Client: A tryptophan stands out in this largely polar site on the target, an EVE domain-containing protein from Pasteurellaceae. The binder is an 82-residue minibinder.

Target: MKKYWWVNQSTKKGYAQNKIIWAPEKNKQGNRVPHWDSLFDANIGDEVIHYTDGYIVGISQVIGKAKKASNPYPDNLQWGINGKQLTIEYYEINPIHKEAIHLNIRKDDKSVFDKNGHVKQGYFFLIDDMLQQEIKKLLEKNNHEAL

Starting binder: MKRRKRFLIRLKDGSAYLLVAEEDENGKVTLSYYWYPAGSDDYIPLETLDIDEFKVEDPDDAAETVRNFFGIDDIVDAVELD

A model of the two together, with the target as the first chain:
């Protein structure tokens, strides 16, 4: 069954041109981080919702399983050298503001949103079924309205 | 400073995180993380992030934020400061 994932990315890095999603192996305290290790759970054919600065800005398809990989960002060594990465194929979309997802759906969601309907701090999350269906509807509307 | 909230999140081993959410007069929002090692009264600045909206409204939000950001499961207490 195809899964939908959510990745929180910074606009400052030019992420729309990335062919990968990378996360560190361990935090500064030497511990694994669940929303980094979740990259290992993504399968080829899964889709990733790319969120930045209030908007869903792109979709990618996973085309390579997560594998160990060196930090591809030489200016950001605070995250360490060792990590893991997915290989993706990225498609930019007409942006969808997160508030297009009804507040009641966001407040009930435990996968991506907190109890107040804000996007959780973190990196790579599996999207729960209810939120997945709502996002899928929004993406279908967005495709029909594309010019 | 338009608004500021601070939270102390204590761990089982006696260490703690300080989480500071701030919004300035121009609407710029940041979230800052600090760490108190166990047995230390000095803190270590960890990270300050620009974020898209003011969030972390209460101690439960703060605990969840720290839990997810650092991948920890040994939080024993969370309180709002001032």
């Amino acid at each position: 069954m195809k899964k939908y994932w959510w990745v929180n990315q910074s606009t400052k890095k030019g992420y729309a041109q990335n062919k990968i999603i990378w996360a560190p192996e361990k935090n500064k305290q030497g511990n694994r981080v669940p929303h980094w290790d979740s990259l290992f759970d993504a399968n080829i054919g899964d889709e990733v919702i790319h969120y930045t600065d209030g908007y869903i800005v792109g979709i990618s398809q996973v085309i390579g399983k997560a594998k160990k990989a060196s930090n591809p960002y030489p200016d950001n060594l605070q995250w360490g050298i060792n990590g893991k990465q997915l290989t993706i194929e990225y498609y930019e979309i007409n942006p969808i503001h997160k508030e297009a997802i009804h507040l009641n759906i966001r407040k009930d969601d435990k996968s991506v949103f907190d109890k107040n309907g804000h996007v959780k701090q973190g990196y790579f999350f599996l999207i729960d079924d209810m939120l997945q269906q709502e996002i899928k509807k929004l993406l279908e509307k967005n495709n029909h309205e594309a010019l | 400073m338009k608004r500021r909230k601070r939270f102390l999140i204590r761990l089982k081993d006696g260490s703690a995180y300080l989480l500071v959410a701030e919004e300035d007069e121009n609407g710029k929002v940041t979230l800052s993380y600090y760490w108190y090692p166990a047995g230390s009264d000095d803190y270590i600045p960890l990270e300050t992030l620009d974020i898209d909206e003011f969030k972390v409204e209460d101690p439960d939000d703060a605990a969840e934020t720290v839990r997810n950001f650092f991948g920890i499961d040994d939080i024993v207490d969370a309180v709002e400061l001032d």

Consultant: That tryptophan is the target's W79. Every structure and binding outcome we discuss is computed, not measured. The starting binder has no reliable placement on the target.

Client: So the binder's E47, in strand 4, and E53, in a loop, have no known partners. Would E47V+E53N hurt binding?

Consultant: Yes, it's predicted to hurt. The variant also lacks a reliable placement, so contacts can't tell us why removing these two negative charges matters.

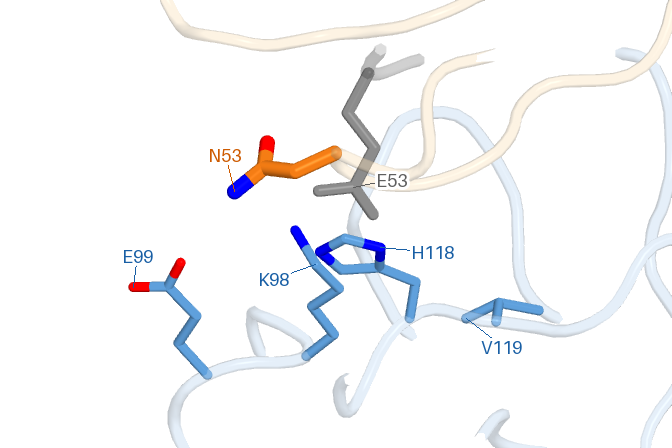
E53N near target K98, E99, H118 and V119, with the old side chain gray, the new one orange and target residues blue. Only one of the repeated predictions is pictured each time, with dashes for its possible hydrogen bonds; the text goes by what most predictions agree on, which may be fewer bonds.

Client: D50, in strand 4, has no known partner either. Would D50E be preferred over the running best?

Consultant: No; neither is predicted to bind better. The charge stays, the side chain lengthens, and the placement remains uncertain. D50 stays.

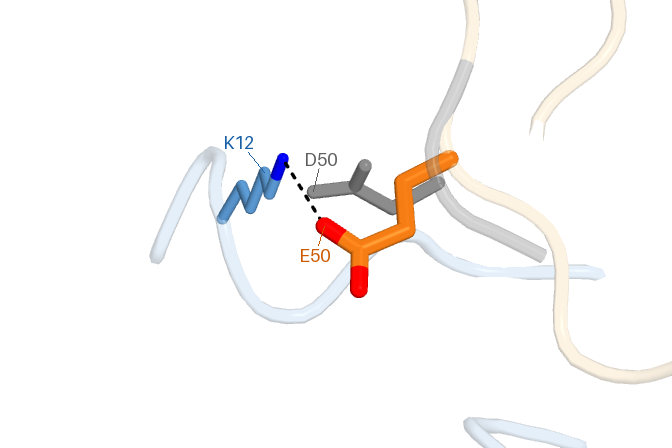
D50E near target K12.

Client: F69, in helix 1, also has no established contacts. Does F69L improve or worsen binding?

Consultant: The prediction is that it worsens it. Leucine gives up the aromatic ring, but with no dependable pose the cause is unclear.

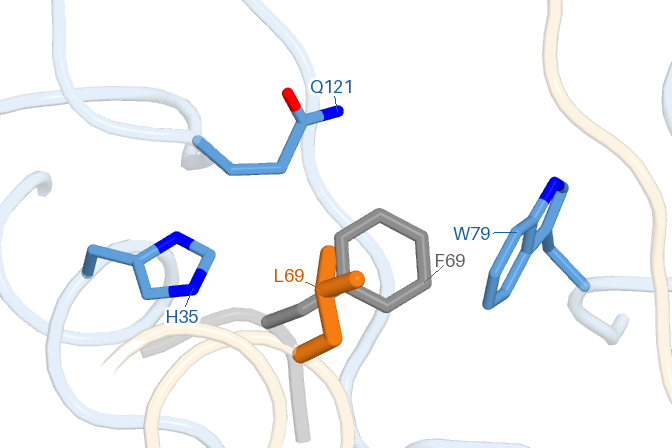
F69L near target H35, W79 and Q121.

Client: At that same position, does F69Y strengthen the hold on the target?

Consultant: Yes, predicted binding strengthens greatly, and this becomes the running best. The binder now has a defined pose, with Y69 forming a backbone hydrogen bond to target H35 and resting against H35, Q121 and G122. A ring with a polar tip probably suits this polar surface, though no particular bond from the hydroxyl accounts for the gain.

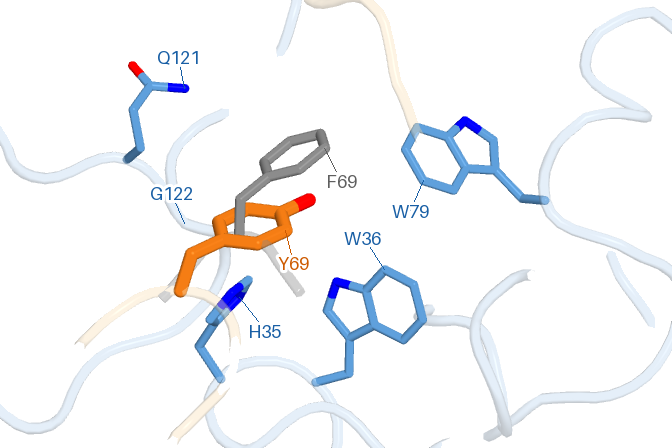
F69Y near target H35, W36, W79, Q121 and G122.

Client: Y33, in strand 3, grazes target Q121. D61, in helix 1, forms a salt bridge with target K115 and a hydrogen bond with N116. Would Y33F+D61S hurt?

Consultant: Yes, it's predicted to hurt badly, and the pose becomes uncertain. Serine can't supply the salt bridge, a plausible cause, but the lost tyrosine hydroxyl could also matter.

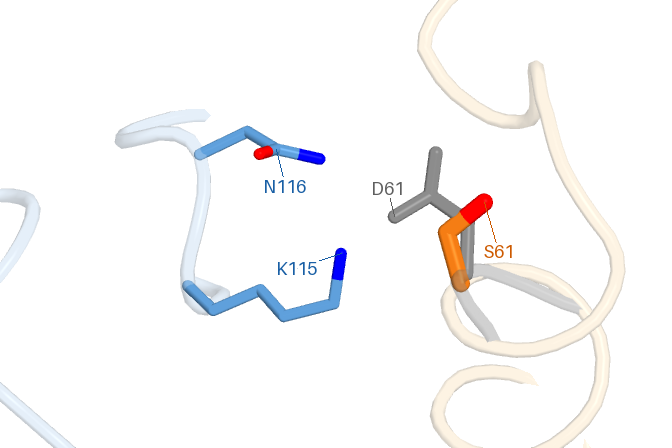
D61S near target K115 and N116, laid onto the earlier design's pose.

Client: Y69 sits against target H35, Q121 and G122. Would Y69Q be preferred over the running best?

Consultant: No, the running best is predicted to bind better. Q69 only brushes target N27 and Q121, and the binder shifts. Its D58 gains a salt bridge to target K115 and its N68 a backbone bond to H35, but its Y17 and W35 come off target Q29 and its L31 off Q121. Polarity without the ring seems insufficient.

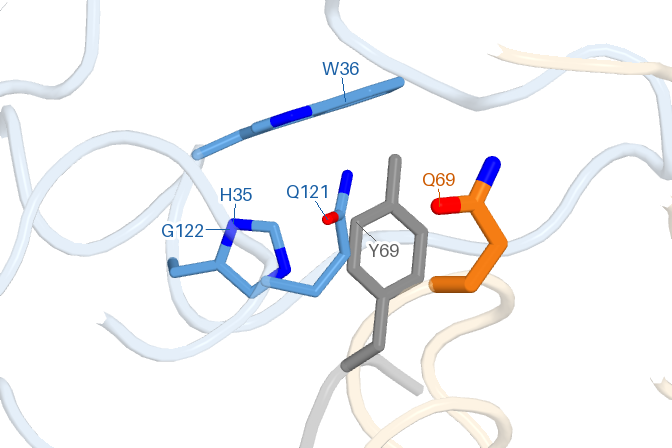
Y69Q near target H35, W36, Q121 and G122.

Client: I44, in strand 4, just reaches target K28. The loop residue K55 lies against target H118 and Q121, hydrogen bonding to Q121 and the V119 backbone. Does I44L+K55Q improve or worsen binding?

Consultant: It improves predicted binding, and both substitutions carry forward. L44 settles against target K28 and Q29, while Q55 keeps the lysine's contacts. Binder I51 also gains contact with target Q121, and binder E64 with K115. Leucine may fit better, and glutamine removes a positive charge from a lysine-rich site, but their contributions can't be separated.

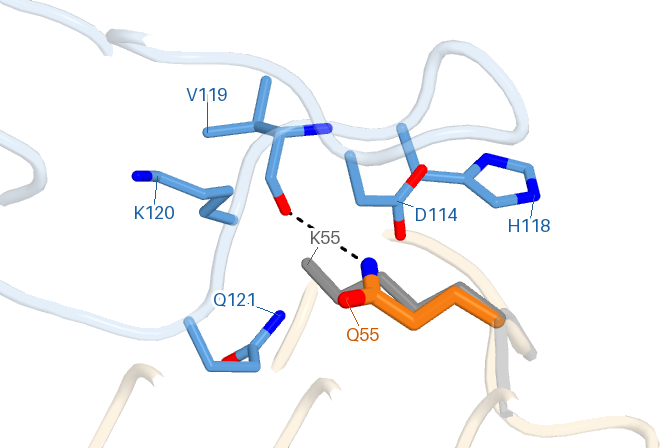
K55Q near target D114, H118, V119, K120 and Q121.

Client: E53 now has a salt bridge to target K98 and both hydrogen bonds and packs with H118. Q55 has the contacts you just described. Does E53R+Q55M strengthen the hold?

Consultant: No, predicted binding gets much weaker, with no settled pose. Arginine would put a positive charge by target K98, and methionine lacks glutamine's hydrogen-bonding amide. Either could be responsible.

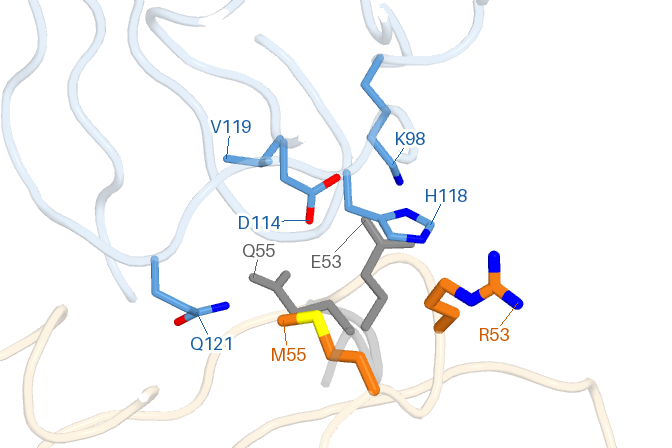
E53R+Q55M near target K98, D114, H118, V119 and Q121.

Client: T48, in strand 4, has no consistent target contact, while D61 pairs with target K115 and N116. Would T48Y+D61M hurt?

Consultant: Yes, a large loss is predicted, and the placement becomes unreliable. Both variants that remove D61 fare poorly, suggesting its charge matters, but neither isolates it. The bulky tyrosine might also interfere.

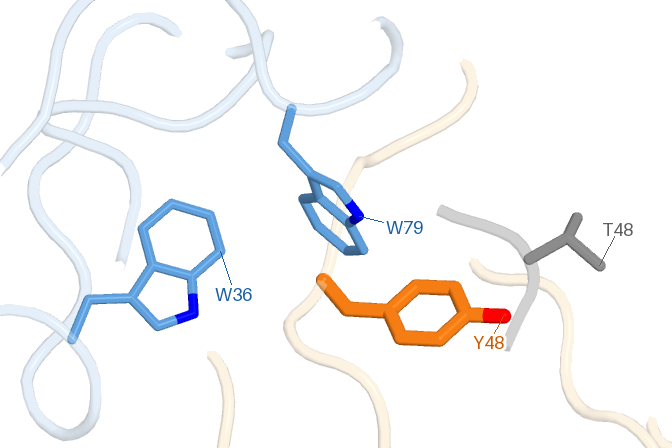
T48Y near target W36 and W79, laid onto the earlier design's pose.

Client: L46, in strand 4, makes a backbone hydrogen bond to target K28 and leans on Q29. Would L46Q be preferred?

Consultant: No, the running best is predicted to bind far better, and the variant has no clear pose. Glutamine could make the same backbone bond, so leucine's nonpolar packing is probably what is missed.

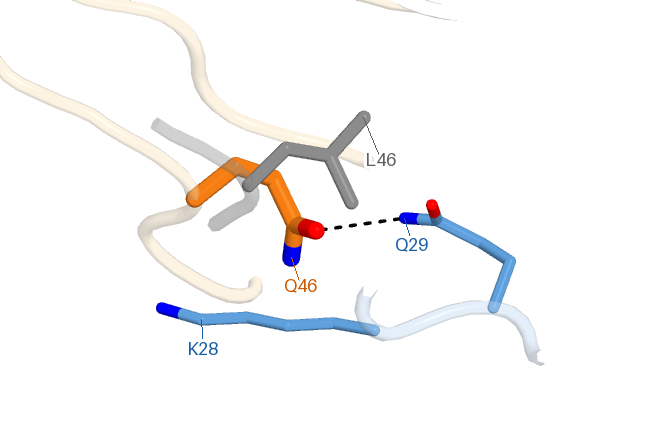
L46Q near target K28 and Q29.

Client: The loop residue F54 only skims target H118. Does F54W improve or worsen binding?

Consultant: It's predicted to improve it, giving a new running best. W54 still only skims H118. Binder E64 now meets target D114, despite their like charges, and Y69 loses contact with target G122. These changes don't explain the gain; the larger ring may help shape the binder's loop.

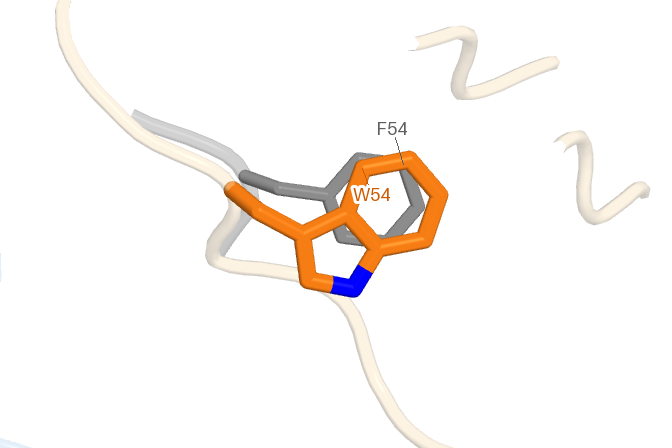
F54W, with no target residue close enough to draw.

Client: P45, in strand 4, has only glancing contact with target K28. Does P45L strengthen the hold?

Consultant: No, predicted binding gets weaker. L45 touches K28 just as lightly. Y69 regains target G122, but L46 loses its backbone bond to K28. Proline's rigidity may help position this stretch.

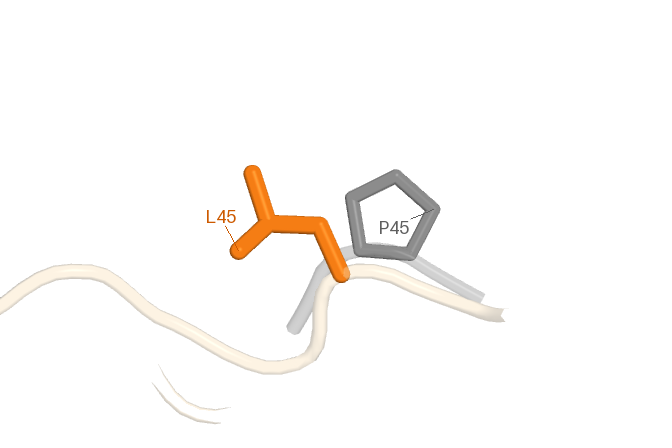
P45L, with no target residue close enough to draw.

Client: Y17, in strand 2, lies against target Q29 and hydrogen bonds to it. Would Y17S hurt?

Consultant: Yes, it's predicted to hurt a great deal, leaving no dependable pose. Serine keeps a hydroxyl but probably lacks both the reach for that bond and the surface to cover Q29.

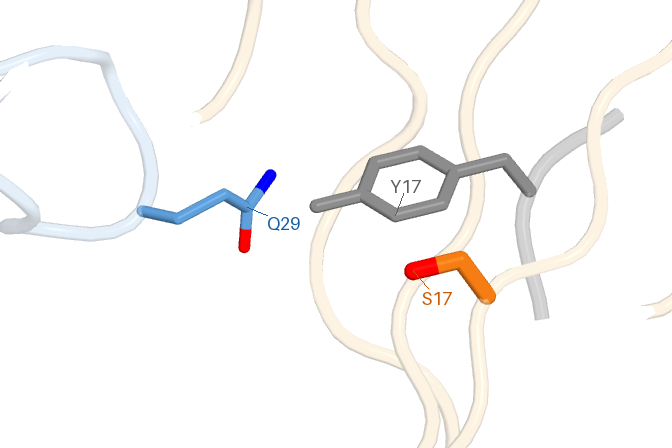
Y17S near target Q29.

Client: Q55 rests on target H118 and Q121 and hydrogen bonds to Q121. F70, in helix 1, brushes target N27, Q29 and P34. Would Q55L+F70L be preferred?

Consultant: No, the running best is far ahead in predicted binding, and the variant's placement is uncertain. Leucine's side chain can't replace Q55's hydrogen bond, though losing F70's ring could also disturb the binder's own packing.

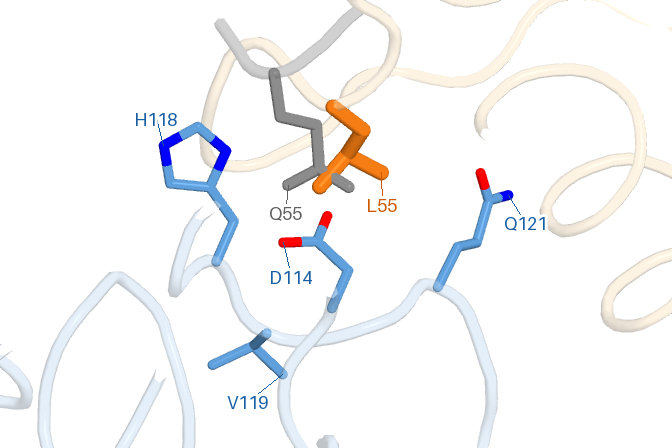
Q55L near target D114, H118, V119 and Q121.

Client: The binder's W35, in strand 3, packs against target Q29, and its N68, in helix 1, against target K120. Does W35F+N68K improve or worsen binding?

Consultant: It sharply worsens predicted binding, and no clear pose remains. The smaller ring may cover Q29 less well, and the new lysine may repel K120. The pair doesn't tell us which matters.

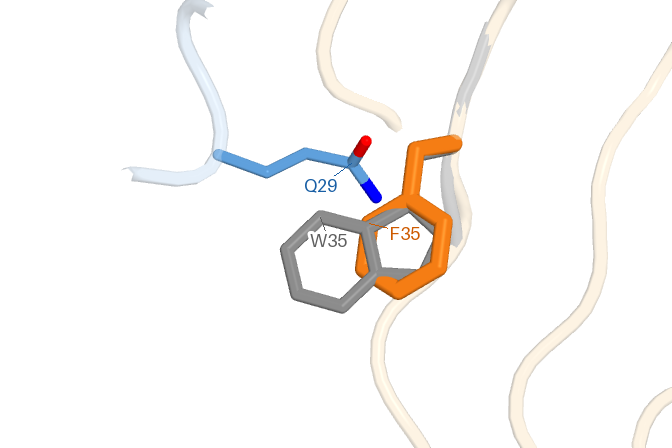
W35F near target Q29, laid onto the earlier design's pose.

Client: Back to P45 and its light touch on target K28. Does P45E strengthen the hold?

Consultant: No, binding is expected to weaken. E45 forms no salt bridge and still only grazes K28, while Y69 regains target G122. Contacts don't explain the loss, but a penalty for both leucine and glutamate fits a structural role for proline.

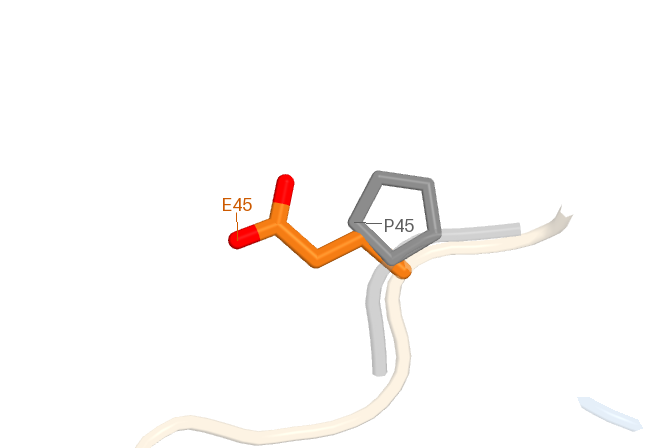
P45E, with no target residue close enough to draw.

Client: E53 engages target K98 and H118. Would E53N alone hurt?

Consultant: Yes, it's predicted to hurt severely, and the pose is no longer reliable. Asparagine is shorter and neutral, so it can't make the salt bridge and may not reach H118. This isolates position 53 and agrees with both earlier pairs that replace it.

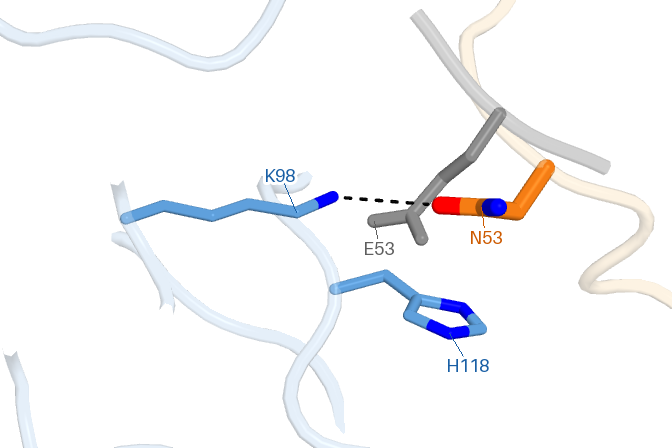
E53N near target K98 and H118.

Client: Y69 keeps its backbone bond to target H35 and its contact with Q121. Would Y69E be preferred?

Consultant: No, the running best is predicted to bind far better, and the variant has no settled placement. Tyrosine outdoes phenylalanine, leucine, glutamine and glutamate here, suggesting that the ring and hydroxyl are needed together.

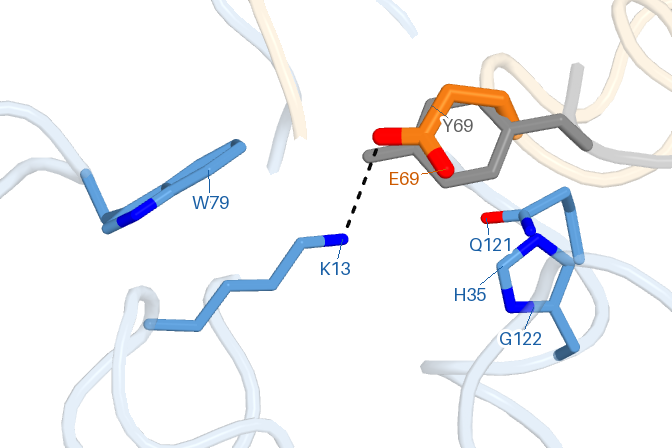
Y69E near target K13, H35, W79, Q121 and G122.

Client: L44 sits against target K28, and Q55 engages target H118 and Q121. Does L44I+Q55P improve or worsen binding?

Consultant: It worsens predicted binding considerably. I44 merely brushes K28, and P55 merely brushes Q121. L46 loses its backbone bond to K28 and E53 its hydrogen bond to H118, although Y69 regains target G122 and E64 moves away from target D114's like charge. Proline may distort the loop, but both positions lose contact, so neither takes sole blame.

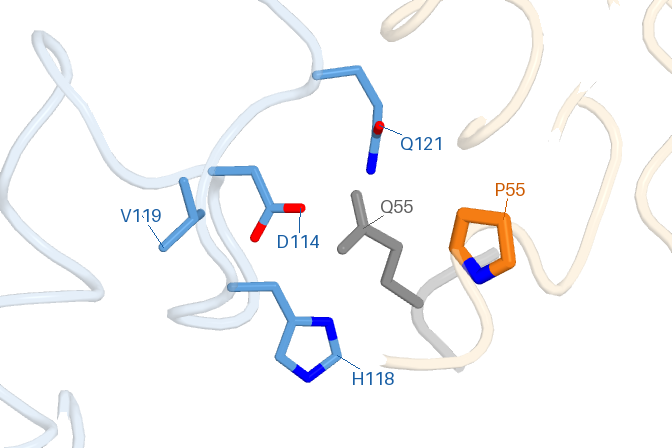
Q55P near target D114, H118, V119 and Q121.

Client: Which design comes out best overall?

Consultant: The one carrying I44L+F54W+K55Q+F69Y. It has a confidently modelled interface and far better predicted binding than the start.

Its sequence: MKRRKRFLIRLKDGSAYLLVAEEDENGKVTLSYYWYPAGSDDYLPLETLDIDEWQVEDPDDAAETVRNYFGIDDIVDAVELD

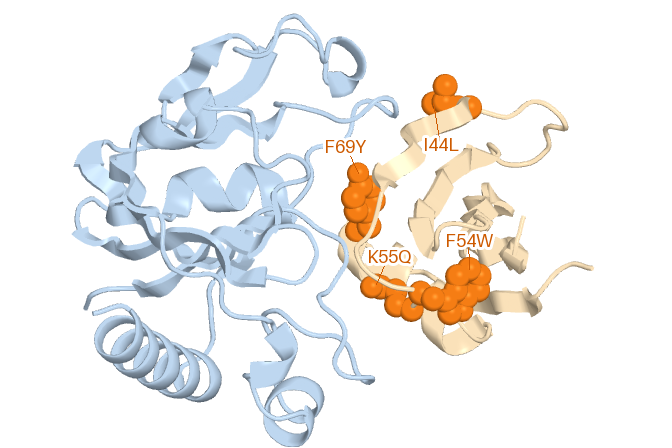
The whole final complex, with the target pale blue, the binder pale orange and side chains that differ from the start as orange spheres.

Client: What does this target want from a binder?

Consultant: The predictions favor tyrosine at binder position 69, against target H35 and Q121, and glutamate at 53, facing target K98 and H118. Around target K28 and Q29, they favor tyrosine at 17 and leucine at 46. Proline at 45 and tryptophan at 54 are also preferred, probably for the binder's own shape.

Paired substitutions give less certain support for aspartate at 61 beside target K115, a hydrogen-bonding glutamine at 55 beside target Q121, leucine at 44 and tryptophan at 35.

Other modelled contacts go untested in isolation. Binder E47 and L49 lie against target W79, binder L31, I51 and T65 against target Q121, and binder N68 against target K120. Binder D52 hydrogen bonds to target Y51 and the G54 backbone.

The predictions argue against removing the acids that pair with target lysines, shrinking the aromatics at the interface, making position 46 polar or replacing P45. They also suggest caution with side chains at 55 that can't hydrogen bond.